# Shaping a minibinder for a DUF1273 protein

The target is a bacterial DUF1273 domain-containing protein.

Target sequence: MVGTTCAFTGHRPHKFPWKDNEADPRCIALKETLAGQIATLAGAGVTEYFTGGADGTDCWAAEIVLDLREKNPALKLRCVLPYGGQADRWSDSARERYHSILKRADSVDYVSRQYYDGCMIDRNHRLVESAGLLLAVFSGVRRSGTGATVSYARKLGREIIVIDPLTRSVTHEGGGA

Starting binder sequence: SKMKKFKKAWEKVVKKNPGSEILKGIEIDFDDPDDPDIISIFDDEDDKLQVYNLSLYGVTTPEEFIKKLLKFLKKIKQ

A model of the two together, with the target as the first chain:
């Protein structure tokens, strides 16, 4: 019942209590939990991974897939981006990480060349539509970008794995898993 | 920052308009670290969460913001 495709969603840095401080032990522990889930999925035959390229969860998940791909070349990272300028106003280090990911990805697709109202939402819908499984770093706050993406996945009947960013507990919903 | 002023203006509008059908179920995220000129608007009624982005590029005053926002909300609420 587990398909071969997984999309990522999750909070951006400002939604975490540690913000941009990735050296915080809580952030390190979250990334370890995220990596463990991705490794488990890869071992179960999930080979295609879709990231939105957003700062925070999306980029961390992308880097984890790329690291695993070094020893398991069946793994593919696919970027689905809202528009060409997503990272233009980010810090230098965040932009560098983003562009490094794009260079190493197996494919890069843009919803649009230029910004329009709704392109980020359309990108999130396309991520959910592209995969049978959604892996979400999600606090449960319904009225958030991540909450809206999870809500869409539920509407489409996707299998969803949720990592709580504070407790790191992992829950599964949807599908027969 | 202009987003802090806009958030404050929005909070006043909500407070002064309890029971408004236009504002019902509406929550706004002013903190988009990817683009300082974009807000996310959540319309959460009857288990039907809808999300919108709205560009505030070129919007410089709280009055301009509220006018643009209310026009947009009226459009999405019919």
């Amino acid at each position: 019942m587990v398909g071969t495709t997984c999309a990522f969603t999750g909070h951006r840095p400002h939604k975490f209590p540690w913000k941009d401080n990735e050296a915080d032990p809580r952030c390190i522990a979250l990334k370890e939990t995220l990596a463990g889930q991705i490794a488990t999925l890869a071992g179960a035959g999930v080979t295609e991974y879709f990231t939105g390229g957003a700062d925070g969860t999306d980029c961390w998940a992308a880097e984890i897939v790329l690291d695993l791909r070094e020893k398991n070349p069946a793994l593919k990272l696919r970027c689905v981006l809202p528009y060409g300028g997503q990272a233009d106003r980010w810090s230098d280090s965040a932009r560098e990480r983003y562009h490094s990911i794009l260079k190493r990805a197996d494919s890069v697709d843009y919803v649009s060349r230029q910004y329009y109202d709704g392109c980020m939402i359309d990108r999130n819908h396309r991520l959910v539509e592209s995969a049978g499984l959604l892996l979400a770093v999600f606090s449960g706050v319904r009225r958030s970008g991540t909450g809206a993406t999870v809500s869409y996945a539920r509407k489409l009947g996707r299998e969803i794995i949720v990592i709580d960013p504070l407790t790191r507990s992992v829950t599964h919903e949807g599908g027969g898993a | 920052s202009k987003m802090k002023k806009f958030k404050k203006a929005w909070e006043k509008v909500v407070k002064k308009n309890p029971g408004s059908e236009i504002l019902k179920g509406i929550e706004i995220d002013f903190d988009d670290p990817d683009d300082p000129d974009i807000i996310s608007i959540f319309d959460d009624e009857d288990d039907k969460l809808q999300v919108y982005n709205l560009s505030l590029y070129g919007v410089t005053t709280p009055e301009e913001f509220i006018k643009k926002l209310l026009k947009f909300l009226k459009k999405i609420k019919q």

Every structure here, and every gain, loss or tie, is computed rather than measured.

## The third strand and the acidic loop

Are P36D and S55N likely to make the binder stickier than the starting design, our first reference? No, it is predicted to be less sticky. In the binder's acidic loop, Pro36 rests against target Arg89, which Asp36 only grazes. On its third strand, Asn55 keeps serine's backbone hydrogen bond to target Asp117 and adds contact with target Tyr115. Binder Pro33 also slips off target Arg12, so looser loop packing may outweigh that addition.

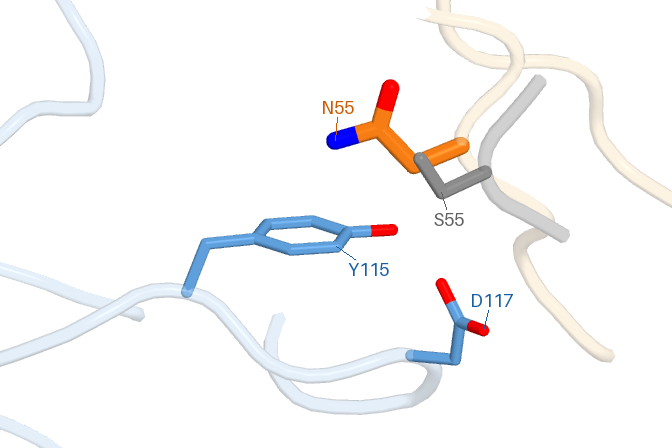
S55N beside target Tyr115 and Asp117, with the old side chain gray, the new one orange and target residues blue. Throughout, dashed lines are the polar contacts of just the one model drawn; the discussion ignores those that don't recur across predictions.

After D37R and V51M, does the binder attach better? Yes, it is predicted to, and this variant becomes the reference. On the third strand, Met51 keeps valine's contacts with target Ile121 and Ala148 and also reaches Gly145. In the loop, Arg37 gives up a salt bridge to target Arg89, which now packs against binder Asp35 instead of Pro36. Binder Ser55 gains a further hydrogen bond to target Asp117. Flexible methionine plausibly fills the nonpolar patch better, though neither change is tested alone.

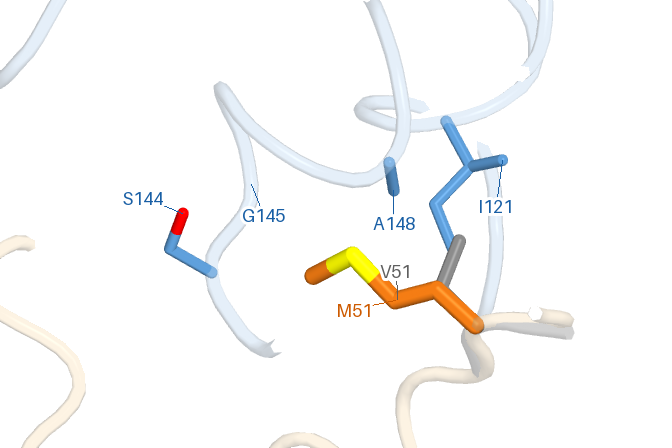
V51M among target Ile121, Ser144, Gly145 and Ala148.

How would D34I and M51I alter engagement with the target? They weaken predicted engagement sharply, leaving no reliable bound structure. Isoleucine cannot reproduce binder Asp34's salt bridge to target Arg12 or its hydrogen bond to Trp90, and at position 51 it lacks methionine's reach. Either loss could be responsible.

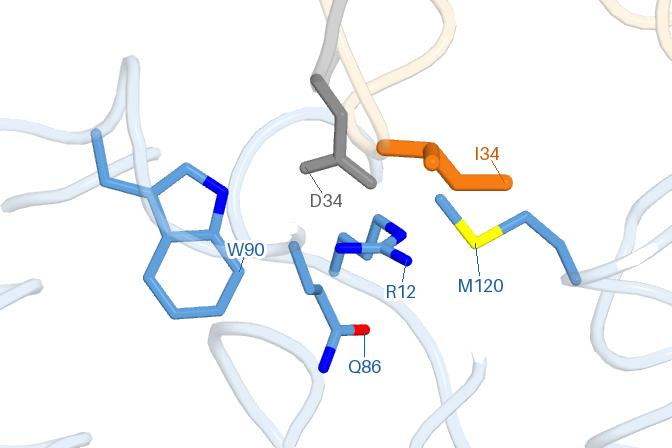
D34I near target Arg12, Gln86, Trp90 and Met120.

## The strands and the target's arginine pair

What do P36W and F42Y mean for binding? Predicted binding falls. Binder Trp36 finds no lasting partner, where proline brushed target Arg89. On the second strand, Tyr42 preserves phenylalanine's packing against target Arg143 and Ser144 and adds a hydrogen bond to the Gly145 backbone. Binder Ser55, however, loses its extra bond to target Asp117. A new hydrogen bond does not guarantee a better interface.

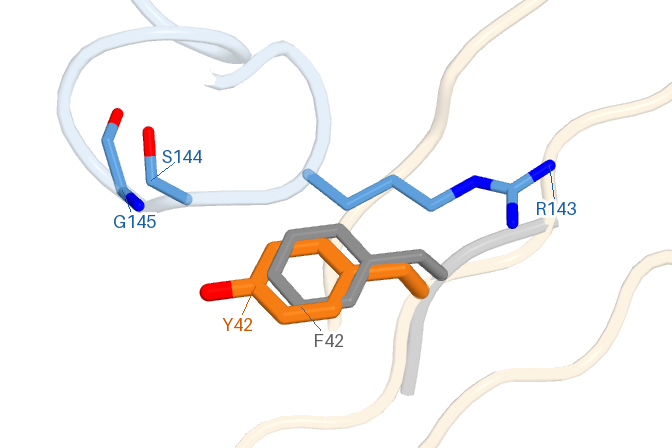
F42Y beside target Arg143, Ser144 and Gly145.

Are D44Y and Y52P likely to make the binder stickier? No, it is predicted to be far less sticky, with no dependable placement on the target. Tyrosine removes the charge that binder loop residue Asp44 uses to pair with target Arg142 and Arg143. Binder Tyr52 only skims target Ile121, but proline lacks a backbone NH and may disrupt the third strand.

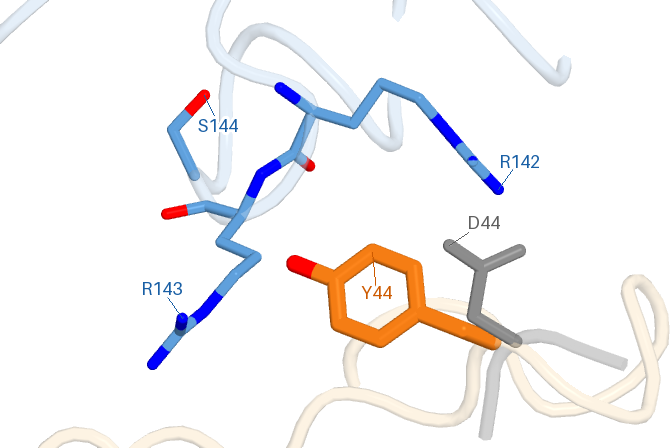
D44Y near target Arg142, Arg143 and Ser144.

Does the binder attach better with E27W and S55R? No, it is expected to attach less well. On the first strand, Trp27 still lies against target Arg143 but loses glutamate's salt bridge, and binder Asp44 stops packing there. Binder Arg55 reaches target Tyr115 while retaining only the backbone bond to Asp117. The bulkier side chains apparently do not repay the lost polar contacts.

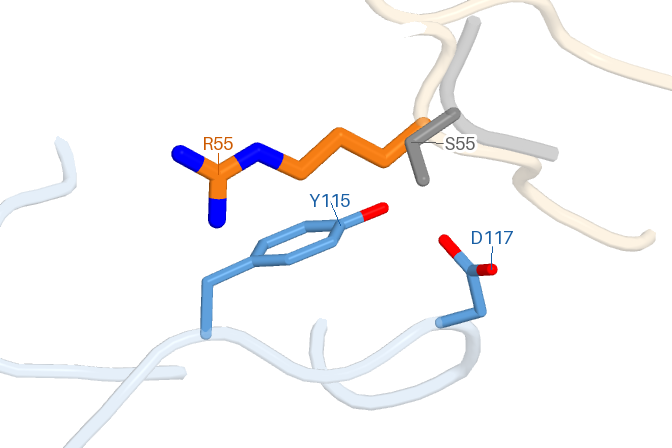
S55R beside target Tyr115 and Asp117.

How would F42H and D44E affect engagement? Computed engagement is much weaker, and the bound arrangement becomes uncertain. In the reference, binder Phe42 covers target Arg143 and Ser144, while binder Asp44 pairs with target Arg142 and Arg143. Both changes look mild, but a more polar ring or a longer acid may fit this spot poorly.

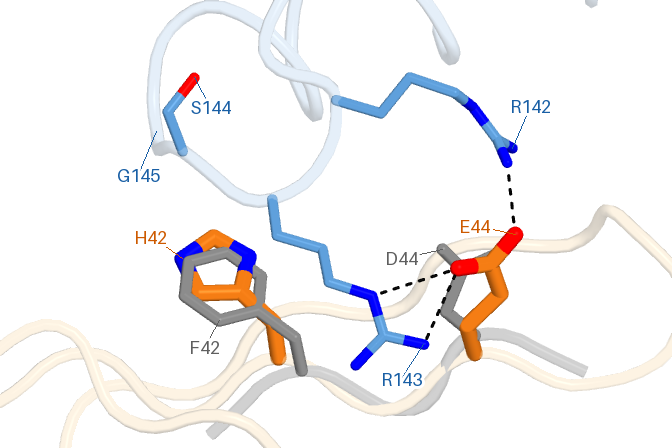
F42H and D44E near target Arg142, Arg143, Ser144 and Gly145.

What is the consequence of L54H and S55Y? Predicted binding is greatly reduced, and no convincing complex emerges. Binder Leu54 hardly meets target Asp117, whereas its neighbor Ser55 hydrogen bonds to it. Tyrosine may be too bulky there, or histidine may unsettle the strand.

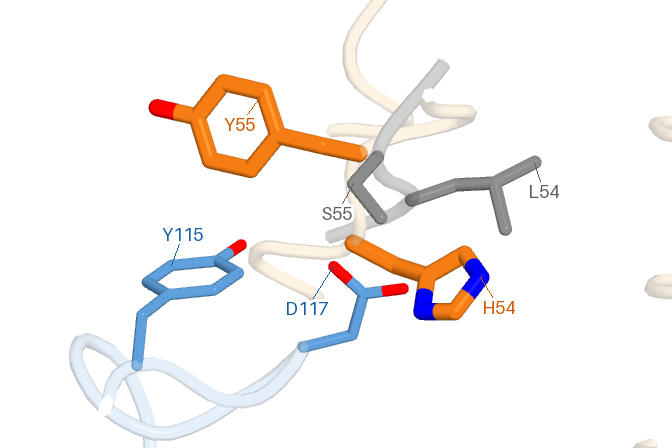
S55Y and L54H laid onto the earlier design's pose, beside target Tyr115 and Asp117.

## The nonpolar patch and the surrounding loops

Should D31T and M51F make the binder stickier? No, it is modelled as much less sticky. In the loop, Thr31 turns a glancing contact with target His14 into hydrogen bonding. Binder Phe51 still meets target Ile121 and Ala148 but misses Gly145, and binder Ser55 loses its extra bond to target Asp117. A rigid ring may follow this surface less well than methionine.

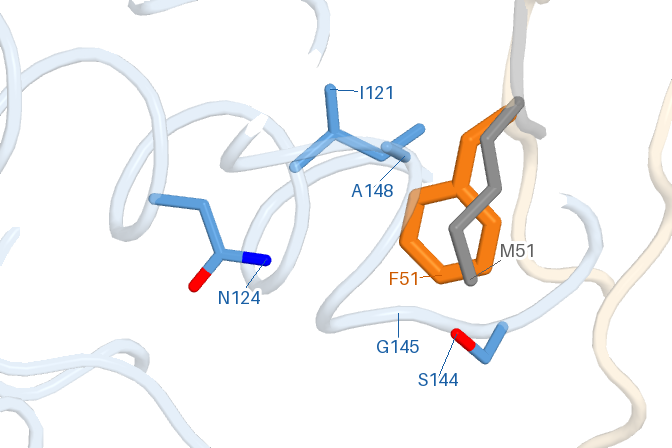
M51F among target Ile121, Asn124, Ser144, Gly145 and Ala148.

With E27N and D44I, does the binder attach better? No, predicted attachment is far poorer, with no trustworthy bound structure. Binder Glu27 and Asp44 both form salt bridges to target Arg143, and Asp44 also pairs with target Arg142. Neutralizing both may leave this positive patch without enough compensating charge.

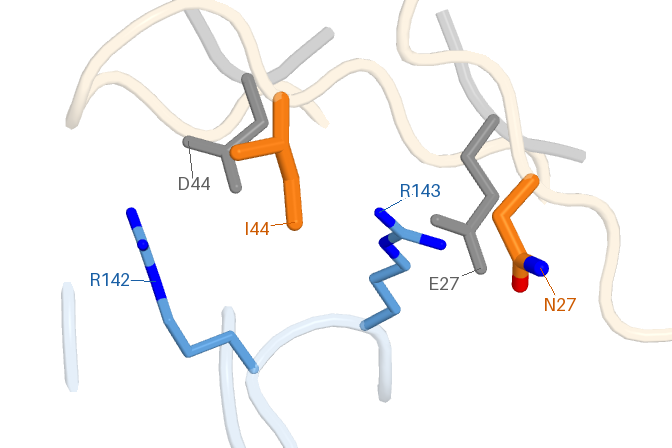
D44I and E27N near target Arg142 and Arg143.

How would D34I and L49F shift engagement? They weaken it severely in the prediction, leaving the binder's position unresolved. Binder loop residue Leu49 sits against target Ala148, where phenylalanine might crowd. Both trials containing D34I fare badly, which suggests that the links to target Arg12 and Trp90 matter, without isolating them.

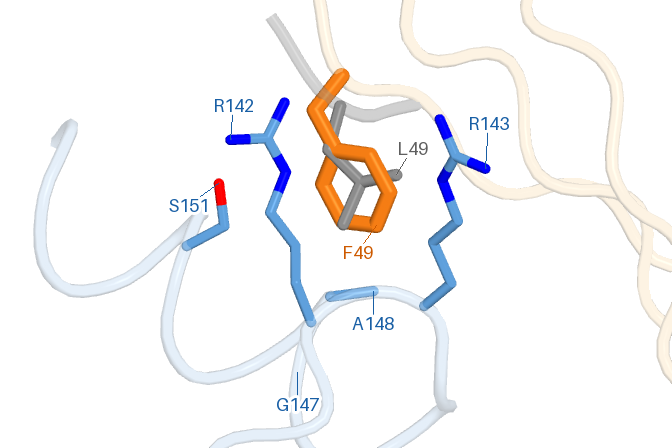
L49F near target Arg142, Arg143, Gly147, Ala148 and Ser151.

What happens to binding with I38T and M51D? It is predicted to drop steeply. On the second strand, the smaller Thr38 loses most of isoleucine's contact with target Tyr115. Binder Asp51 stays against target Ile121 and Ala148 but misses Gly145, and placing a charge on nonpolar surface is probably costly. Binder Ser55 again loses its extra hydrogen bond.

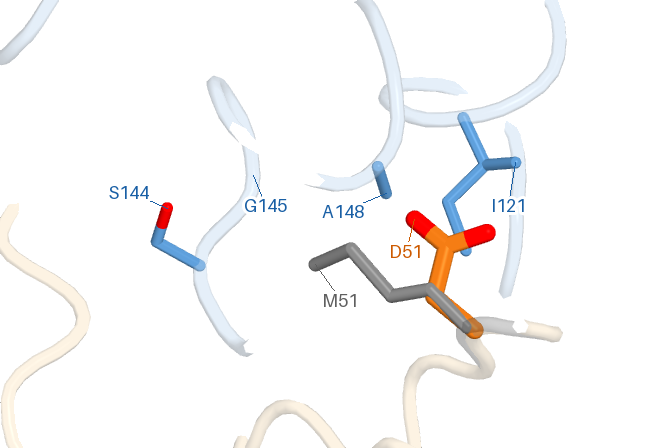
M51D among target Ile121, Ser144, Gly145 and Ala148.

## Around the target's Met120 and arginines

Are P36D and N53Q likely to make the binder stickier? Yes, it is predicted to be stickier, and both changes enter the reference. Binder Asp36 now forms a salt bridge with target Arg89, which proline only brushed. On the third strand, Asn53 merely skirts the target surface around Met120, while the longer Gln53 settles against that residue. P36D also appeared in the losing first trial, so its value may depend on context, or glutamine may supply the gain.

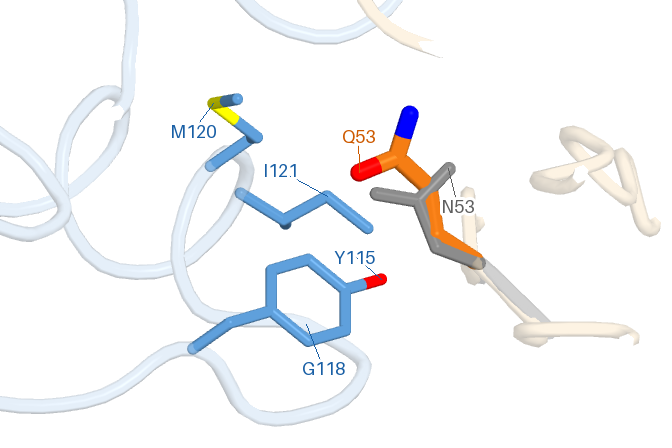
N53Q beside target Tyr115, Gly118, Met120 and Ile121.

Does the binder attach better after F42D and L54V? No, it is expected to attach far less well, and its placement becomes unreliable. An acid near target Arg143 sounds attractive, but it removes the binder ring that covers target Arg143 and Ser144. That packing may matter more than added charge, although replacing binder Leu54, only lightly in contact with target Asp117, could also contribute.

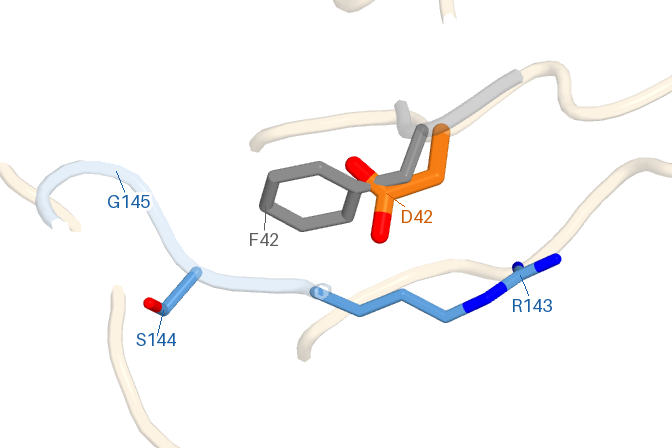
F42D near target Arg143, Ser144 and Gly145.

How would E27K and D44L alter engagement? They leave predicted engagement about the same, so the reference stays. Both new side chains lie against target Arg143, but the salt bridges from these positions disappear. Binder Asp47 picks up a salt bridge and a backbone hydrogen bond to target Arg142, which may compensate. These two acids are therefore replaceable in at least one setting, though the contacts do not fully explain why earlier replacements fared worse.

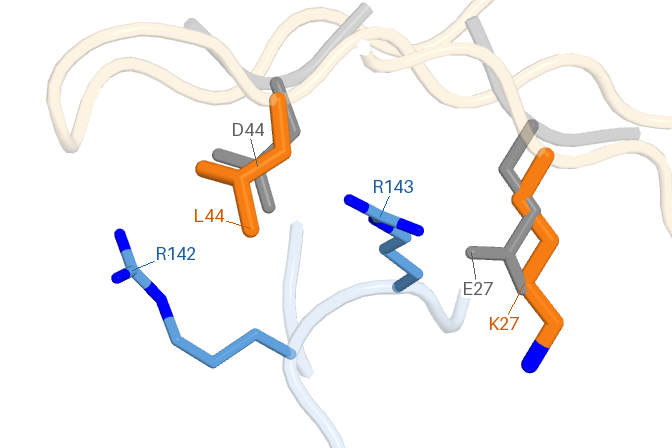
D44L and E27K beside target Arg142 and Arg143.

What do P18K and D36P do to binding? Predicted binding improves, and this variant becomes the reference. Binder loop position 18 has no lasting target contact as either proline or lysine, and restoring Pro36 gives up the salt bridge to target Arg89. The contacts do not explain this gain.

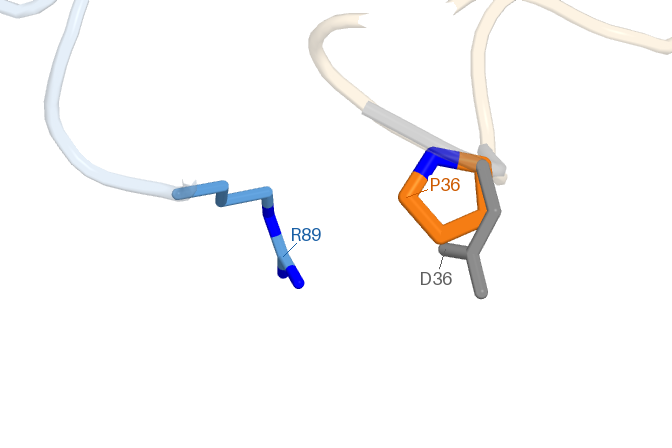
D36P beside target Arg89.

Are K48D and Q53N likely to make the binder stickier? No, it is predicted to be far less sticky, with no well-defined complex. Shortening binder Gln53 may cost its packing against target Met120 and Ile121. Yet earlier references sit on the target with Asn53, so reversing the charge of binder loop residue Lys48, which only grazes target Arg142, may matter too.

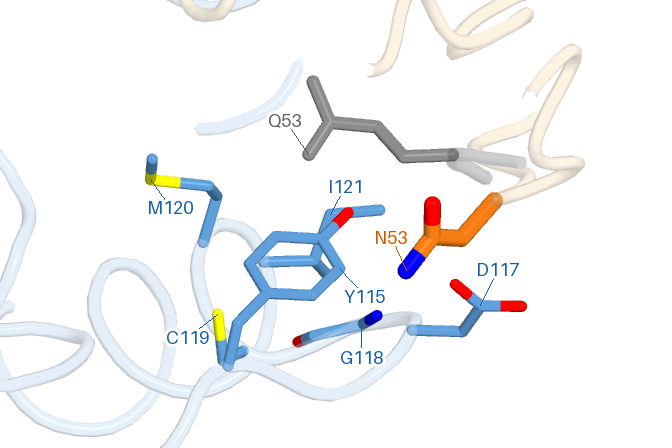
Q53N among target Tyr115, Asp117, Gly118, Cys119, Met120 and Ile121.

## The whole interface

The best design carries P18K, D37R, V51M and N53Q. It is predicted to bind far better than the starting design, with a confidently modelled interface.

Final binder sequence: SKMKKFKKAWEKVVKKNKGSEILKGIEIDFDDPDDPRIISIFDDEDDKLQMYQLSLYGVTTPEEFIKKLLKFLKKIKQ

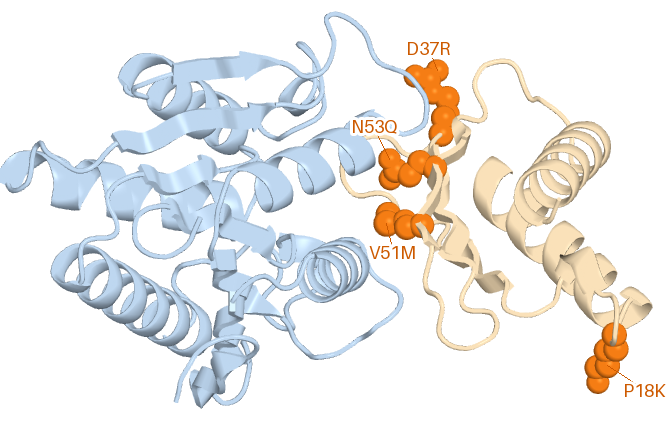
The final complex, with the target pale blue, the binder pale orange and side chains that differ from the start as orange spheres.

The predictions favor acids facing the target's positive residues: binder Asp29 at target Lys15, Asp34 at target Arg12 and Trp90, and Asp35 at target Arg89. Binder Glu27 and Asp44 serve the target's Arg142 and Arg143 patch, although binder Asp47 may partly stand in. Extra salt bridges are not always favored: the best design has no acid at 36 or 37, and even tolerates its own Arg37 near target Arg89.

Along the binder's strands, the predictions favor closely fitted packing: Ile38 against target Tyr115, aromatic Phe42 against target Arg143 and Ser144, flexible Met51 across target Ile121, Gly145 and Ala148, and the long, neutral Gln53 against target Met120 and Ile121. Binder Pro33 and Leu49 add packing from the loops, and small, polar Ser55 hydrogen bonds to target Asp117.

They disfavor designs that replace Asp34 or Phe42, enlarge Ser55, put isoleucine, a ring or an acid at 51, or introduce proline into the third strand. Because every trial pairs two changes, each of these preferences remains an inference.